Sequence edits in a minibinder against kinesin light chain

The target is a kinesin light chain from Rotaria, or possibly one domain of it. Its binding site combines a surface of helices, bearing both hydrophobic and charged side chains, with a loop containing proline, asparagine and histidine.

Target sequence: MKNYSKALENFEEALAIRQKTLRETHPNRAITYSDIGDVHRLMGNYERALSFHRKALDIQENVQCNPLGCATTYTNLGETYRQMKDYSSALTYFQKGLEIREKKLPKNHPDLAVIYHNMEKLYLSTRQYSMAMKNIQQALEIAQKKLPSNHPHLLDYRKTFEEIQKNL

Starting 71-residue minibinder: MTAEELAEELERLLREGFPSLEFRIFLFDDGSVVVLFGDGSDHNYSFDELARTVAEMRRDARERRERDRNQ

Structure prediction before any mutation:
């Protein structure tokens, strides 16, 4: 069983410092809320994870008007719902993130590969291996052209591709 | 190498290879590691996966240095 207590303590300490020194809507508070949301997700505290990611989203939408930041937060919400096994909500949020990134980023941008990989994980979780393969191939096509061979995302995409092949 | 040493080496390799990459590394008592990236993604490594990943990244870094010396 993984013990995330120290990680959460560190992030909550960072949040407390930022609350004393930054205005409520400062971009660094959104980053801290997102970090706390991610740790709660890793601990299995999914409702708390959703709450903190929604706090980050509120800042990104209403103060920063930051669509690409919103897309990242949609990805975090999608991953939280996937781990909750709420696959329909997960797909909805991944698609929201994809729509923003497709509109704002060049077609072969590595951040598009990230969402294709998230959708692949979703399809793998629901045993839709053909759709999983389609999405990981899209992620690999981008990553192999745009990322160096030792980039951690490319390494992970290759590992996942091999795993899907074993199920086909 | 211990899991702590592998995690430290992974951090060093990521910082040197990708200086603008934002990430956090969490080491757990079972020797596993979670890396959270600033783009909202995370990677979970078992001890064996961490060891293999560090070995691969060390090899790639040596190959880059060798290419740079030869050019």
């Amino acid at each position: 069983m993984k013990n995330y207590s120290k990680a959460l303590e560190n992030f909550e300490e960072a949040l407390a410092i930022r609350q004393k020194t930054l205005r409520e809507t400062h971009p660094n508070r959104a980053i801290t809320y997102s970090d706390i949301g991610d740790v709660h997700r890793l601990m299995g505290n999914y409702e708390r994870a959703l709450s903190f990611h929604r706090k980050a989203l509120d800042i990104q939408e209403n103060v920063q008007c930051n669509p690409l930041g919103c897309a990242t937060t949609y990805t975090n919400l999608g991953e939280t719902y996937r781990q909750m096994k709420d696959y329909s909500s997960a797909l909805t949020y991944f698609q929201k993130g994809l729509e923003i990134r497709e509109k704002k980023l060049p077609k072969n941008h590595p951040d598009l590969a990230v969402i294709y990989h998230n959708m692949e994980k979703l399809y793998l979780s629901t045993r839709q291996y053909s759709m999983a393969m389609k999405n990981i191939q899209q992620a690999l096509e981008i990553a192999q052209k745009k990322l160096p061979s030792n980039h951690p995302h490319l390494l992970d995409y290759r590992k996942t591709f091999e795993e899907i092949q074993k199920n086909l | 190498m211990t899991a702590e040493e592998l995690a430290e080496e992974l951090e060093r390799l990521l910082r040197e290879g990708f200086p603008s990459l934002e990430f956090r590394i969490f080491l757990f008592d079972d020797g596993s590691v979670v890396v959270l990236f600033g783009d909202g993604s995370d990677h979970n490594y078992s001890f064996d996966e961490l060891a293999r990943t560090v070995a691969e990244m060390r090899r790639d870094a040596r190959e880059r240095r060798e290419r740079d010396r030869n050019q």

All structures and binding changes here come from computer prediction, not laboratory measurement.

At the start, binder L14, F18, F37 and H43 gather around target P152. The binder's strands also cover target A7, F11 and L42, while binder R24, D42 and E49 form salt bridges with target D35, R41 and K159, respectively. Each mutant is made from and compared with the parent sequence, meaning the best binder design so far.

1. H43R replaces a histidine in the binder's third strand that rests against target P152, H153 and D156. The predicted effect on binding is neutral, and the parent sequence stays. Arginine only grazes target P152, L155 and D156, and binder E49 loses its salt bridge. Attraction to target D156 may offset the looser fit.

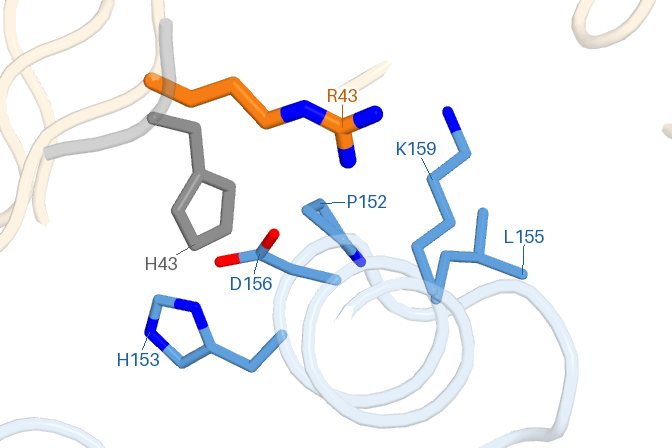
H43R near target P152, H153 and D156, with the old side chain in gray, the new one in orange and target residues in blue. In every panel, a dashed line is a polar contact in that particular model; some don't hold up in repeat predictions, and the text doesn't count them.

2. G40N adds a side chain to a third-strand glycine that brushes target N76. Versus the parent sequence, the mutant is predicted to bind about equally well, and it is not kept. Asparagine hydrogen-bonds to target R41 and N76, but the binder shifts, losing its L14 contact with target P152 and its D42 salt bridge. Gains and losses plausibly cancel.

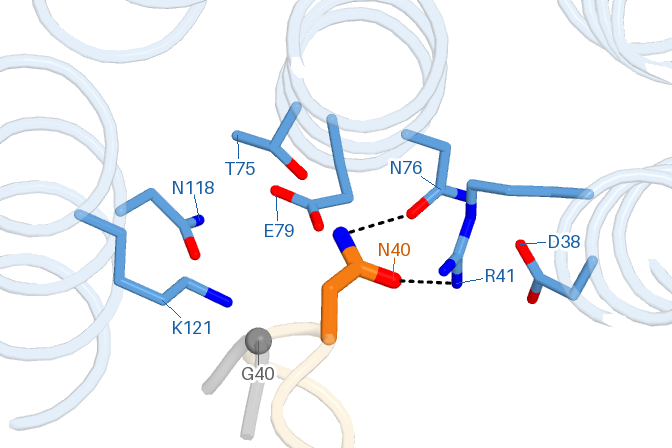
G40N near target R41, N76 and E79, with the old binder laid onto the new pose.

3. G40Y puts an aromatic ring at the same glycine beside target N76. The edit weakens predicted affinity and is dropped. The mutant cannot be placed reliably on the target, so its contacts are unknown. A space that accommodates asparagine may be too small for tyrosine.

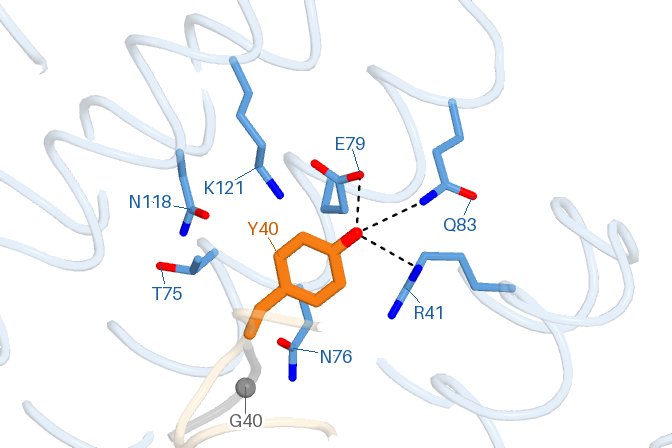
G40Y with target R41, N76, E79 and N118.

4. H43Q exchanges the histidine against target P152, H153 and D156 for an amide. In the modelled complex, the mutant binds about as favorably as the parent sequence, which stays. Glutamine hydrogen-bonds to target H153 and the P152 backbone. Polar groups give up bonds to water when they pair, which may explain the lack of gain.

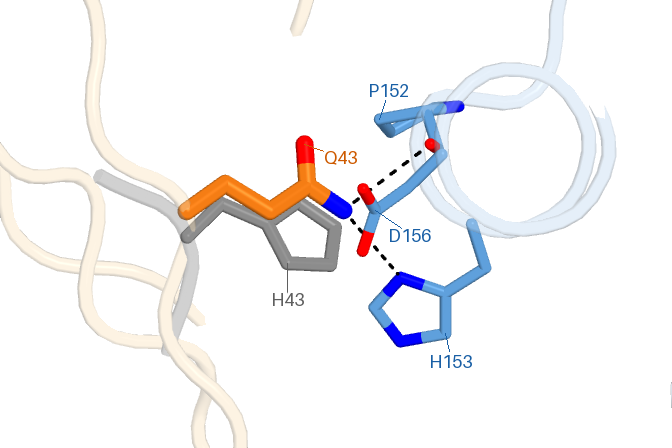
H43Q with target P152, H153 and D156.

5. G38N alters a binder loop glycine in light contact with target T72. The mutant behaves in the prediction much like the parent sequence and is set aside. Asparagine only skims target T72 and N76. Binder D42 loses both its salt bridge and its proximity to the like-charged target E79, changes that may balance.

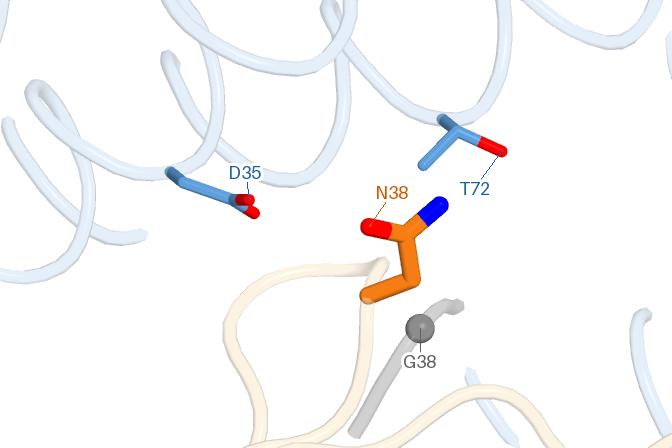
G38N with target D35 and T72.

6. M57Y replaces a methionine in the binder's second helix that scarcely reaches target N150 and L155. The computed effect on binding is strongly favorable, and the mutant becomes the parent sequence. Tyrosine lies against target N150 and hydrogen-bonds to its backbone. Binder D60 also gains a hydrogen bond to that asparagine, and binder L21 meets target P152. A rigid ring with a polar tip probably anchors the helix to the target loop.

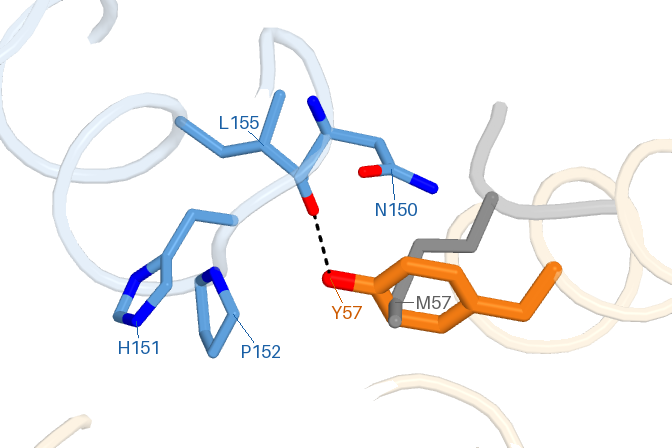
M57Y with target N150, P152 and L155.

7. A7Q lengthens a residue in the binder's first helix that has no steady target contact. Versus the parent sequence, the mutant is expected to be the weaker binder, so alanine stays. Glutamine makes no lasting contact either, and the interface does not explain the loss.

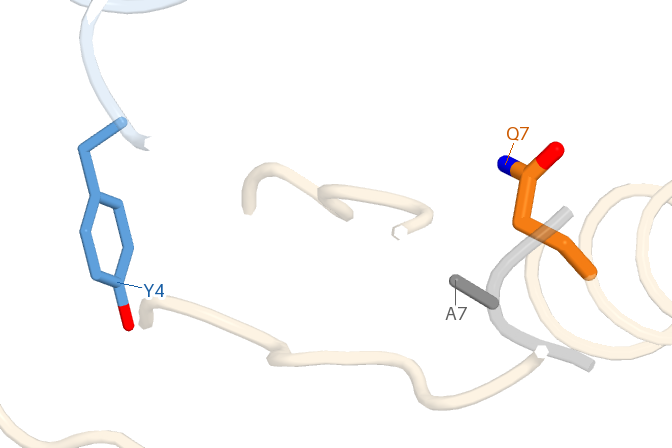
Binder edit A7Q with target Y4.

8. Y57P replaces the tyrosine bonded to the backbone of target N150. The edit sharply weakens predicted affinity and is rejected. No dependable bound arrangement emerges. Proline removes the aromatic ring and hydroxyl and, lacking a backbone NH, probably disrupts the helix too.

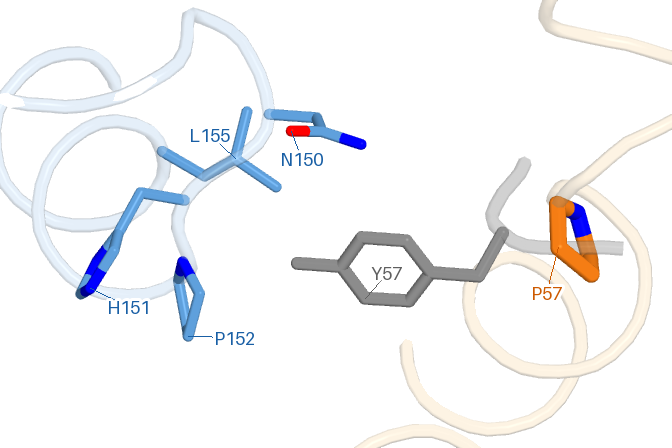
Y57P laid onto the earlier design's pose, near target N150, P152 and L155.

9. E8R, F28K and Y57F come together. In the parent sequence's model, binder E8 (first helix) and F28 (first strand) have no steady target partner, while Y57 holds target N150. The mutant is modelled to bind less favorably and is not kept. The pose shifts, lysine meets target N3 and Y4, and phenylalanine only brushes target N150. Losing the tyrosine hydroxyl is a plausible cause, though no edit is isolated.

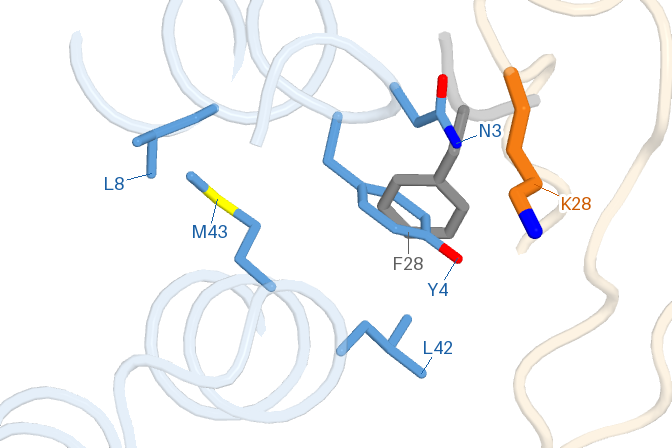
F28K with target N3 and Y4.

10. E56M changes a second-helix glutamate with no consistent target contact. The mutant behaves as an improved binder in the prediction and becomes the parent sequence. Methionine settles against target L155, and binder D39 no longer sits close to the like-charged target D111. Added hydrophobic contact is the likely benefit, perhaps helped by reduced repulsion.

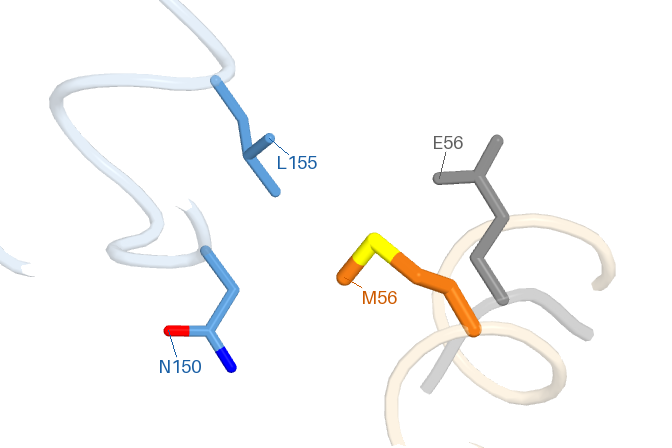
E56M with target N150 and L155.

11. R24I, D29Y and D30I replace the first-strand arginine paired with target D35, a loop aspartate grazing target N3, and its neighbor, which has no steady contact. The predicted effect on binding is unfavorable, and none is kept. Binder I24 contacts target F11 and binder Y29 contacts target N3, while I30 finds no partner. These contacts may not repay the lost salt bridge, although the loop edits could also be responsible.

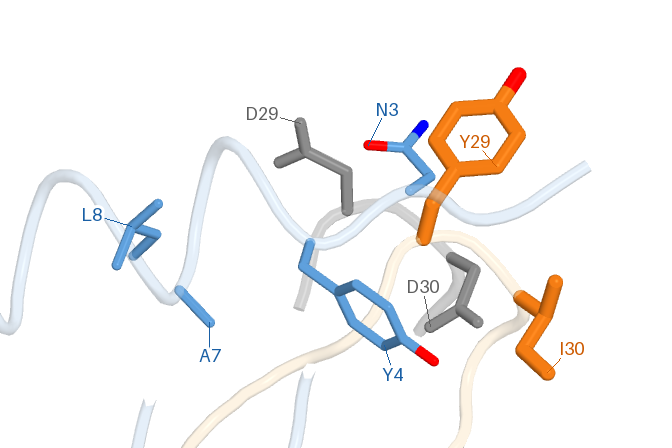
D29Y and D30I with target N3 and Y4.

12. F18Y adds a hydroxyl to a binder loop residue nestled among target P148, N150, H151 and P152. Versus the parent sequence, the mutant is predicted to be a far weaker binder, so phenylalanine stays. Tyrosine keeps most of the packing and hydrogen-bonds to the target N150 backbone, so the contacts do not explain the drop. One possibility is that the hydroxyl is costly to bury.

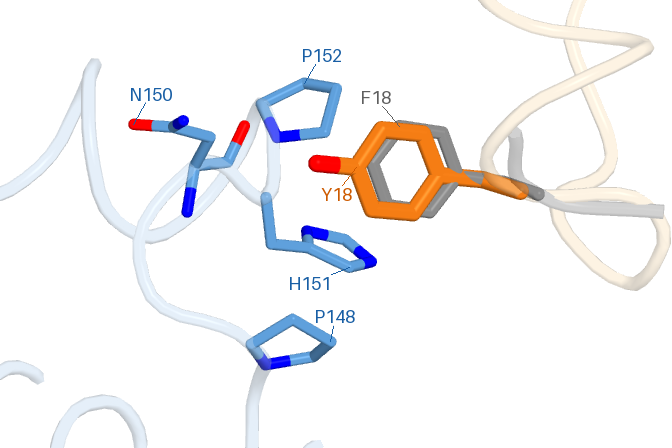
F18Y with target P148, N150, H151 and P152.

13. H43I replaces the third-strand histidine, which now hydrogen-bonds to target D156. The edit improves predicted affinity and joins the parent sequence. Isoleucine presses against target P152 and D156, and binder S41 takes over from D39 in bonding to target H153. A hydrophobic, beta-branched residue may suit this strand better than arginine or glutamine, though those were tried in an earlier parent sequence.

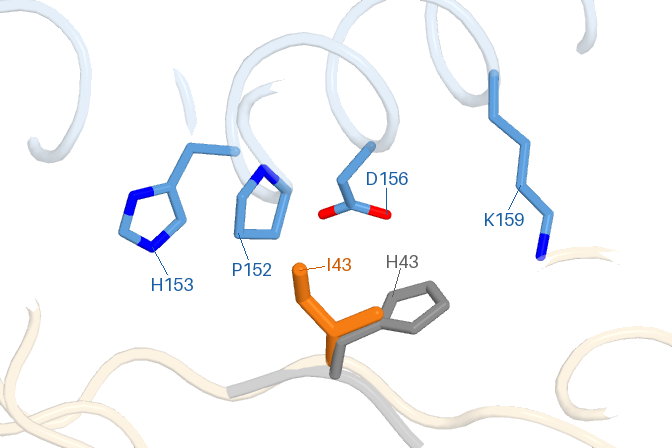
H43I with target P152, H153 and D156.

14. L14E puts an acid in place of the first-helix leucine touching target P152. In the modelled complex, the mutant binds far less favorably than the parent sequence, and it is discarded. Its placement on the target is uncertain. A charge in this hydrophobic cluster probably disturbs the interface, the binder's fold or both.

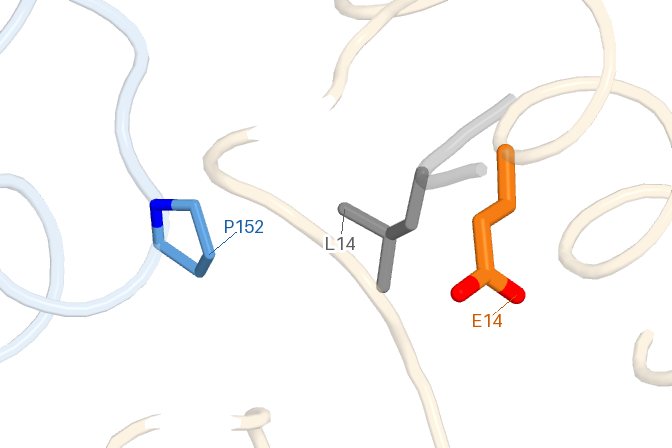
L14E laid onto the earlier design's pose, near target P152.

15. F28K, L36I and S41G alter one residue in each strand. In the parent sequence, the phenylalanine touches target Y4 and A7, the leucine touches target D38, and the serine hydrogen-bonds to target H153. The mutant is computed to be an improved binder, and all three edits carry forward. Lysine only grazes target Y4, isoleucine contacts target D38 and L42, and glycine skims target V114 and N118. The pose shifts, bringing binder F26 to target V39 and binder D39 to target R101 and V114. The strands may seat better overall, but no single edit can take the credit.

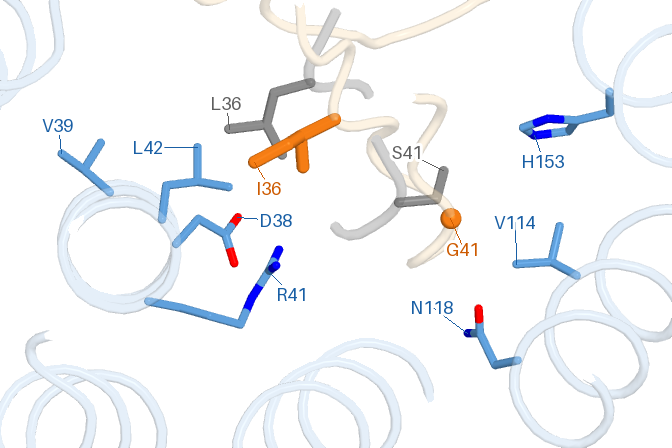
L36I and S41G with target D38, L42, V114, N118 and H153.

16. I36Y, M56L and Y57S change the isoleucine against target D38 and L42, the methionine on target L155 and the tyrosine on target N150. The predicted effect on binding is strongly unfavorable, and the parent sequence stays. Binder Y36 hydrogen-bonds to target D35 and D38, but binder R24 loses its salt bridge, and neither L56 nor S57 holds a contact. The shorter helix side chains and the bulkier strand residue may all contribute.

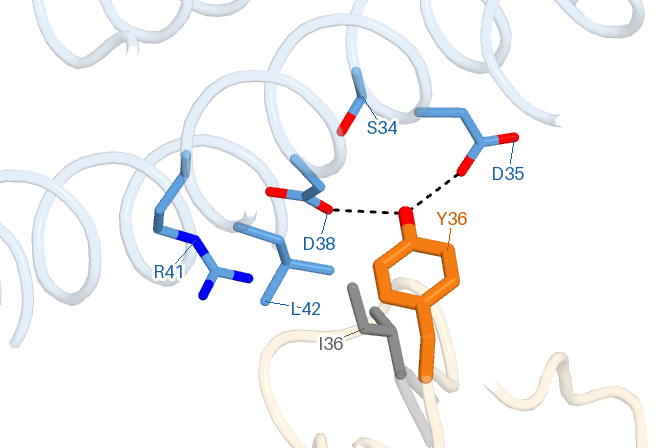
I36Y with target D35, D38 and L42.

17. L21E places a charge at a binder loop leucine resting on target P152. Versus the parent sequence, the mutant is expected to bind about equally well, and it is not kept. Glutamate hydrogen-bonds to target H151, which may compensate for the lost packing.

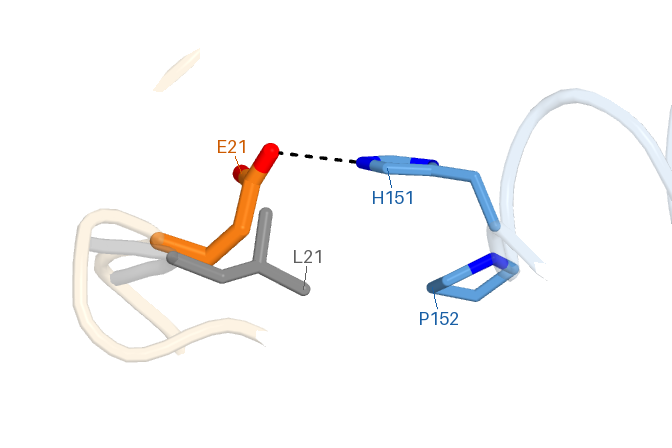
L21E with target H151 and P152.

The best design overall is mutant 15, which carries F28K, L36I, S41G, H43I, E56M and M57Y. It is predicted to bind far better than the starting design, and its interface is modelled with confidence.

Final sequence: MTAEELAEELERLLREGFPSLEFRIFLKDDGSVVVIFGDGGDINYSFDELARTVAMYRRDARERRERDRNQ

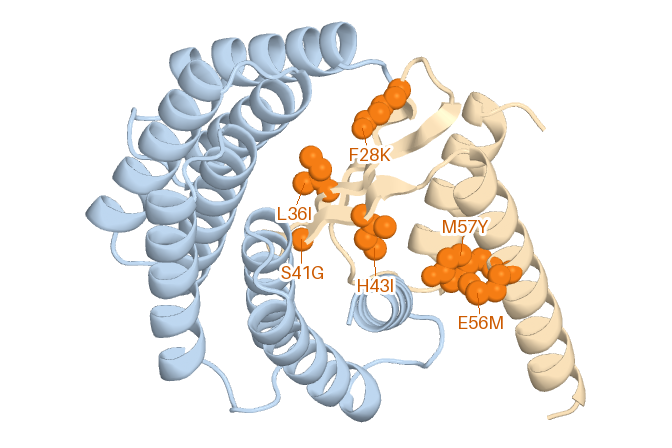
The whole final complex, with the target in pale blue, the binder in pale orange and side chains that differ from the start as orange spheres.

For this target, the predictions favor a hydrophobic cluster around target P152, built from binder L14, F18, L21, F37 and I43. On the second helix, they favor tyrosine at position 57 to reach the target N150 backbone and methionine at 56 to cover target L155. In the best model, binder F26, V34 and I36 cover target L42, while binder R24, D42 and E49 pair with opposite charges. Glycine suffices at binder positions 38 and 40.

The predictions disfavor an acid at binder position 14, tyrosine at 18 or 40, proline at 57 and glutamine at 7. Combined edits also suggest, less firmly, keeping the binder's R24 salt bridge and Y57 hydroxyl. An extra hydrogen bond often brings no predicted gain, and the favored single edits all add packing at or beside the target's N150 loop.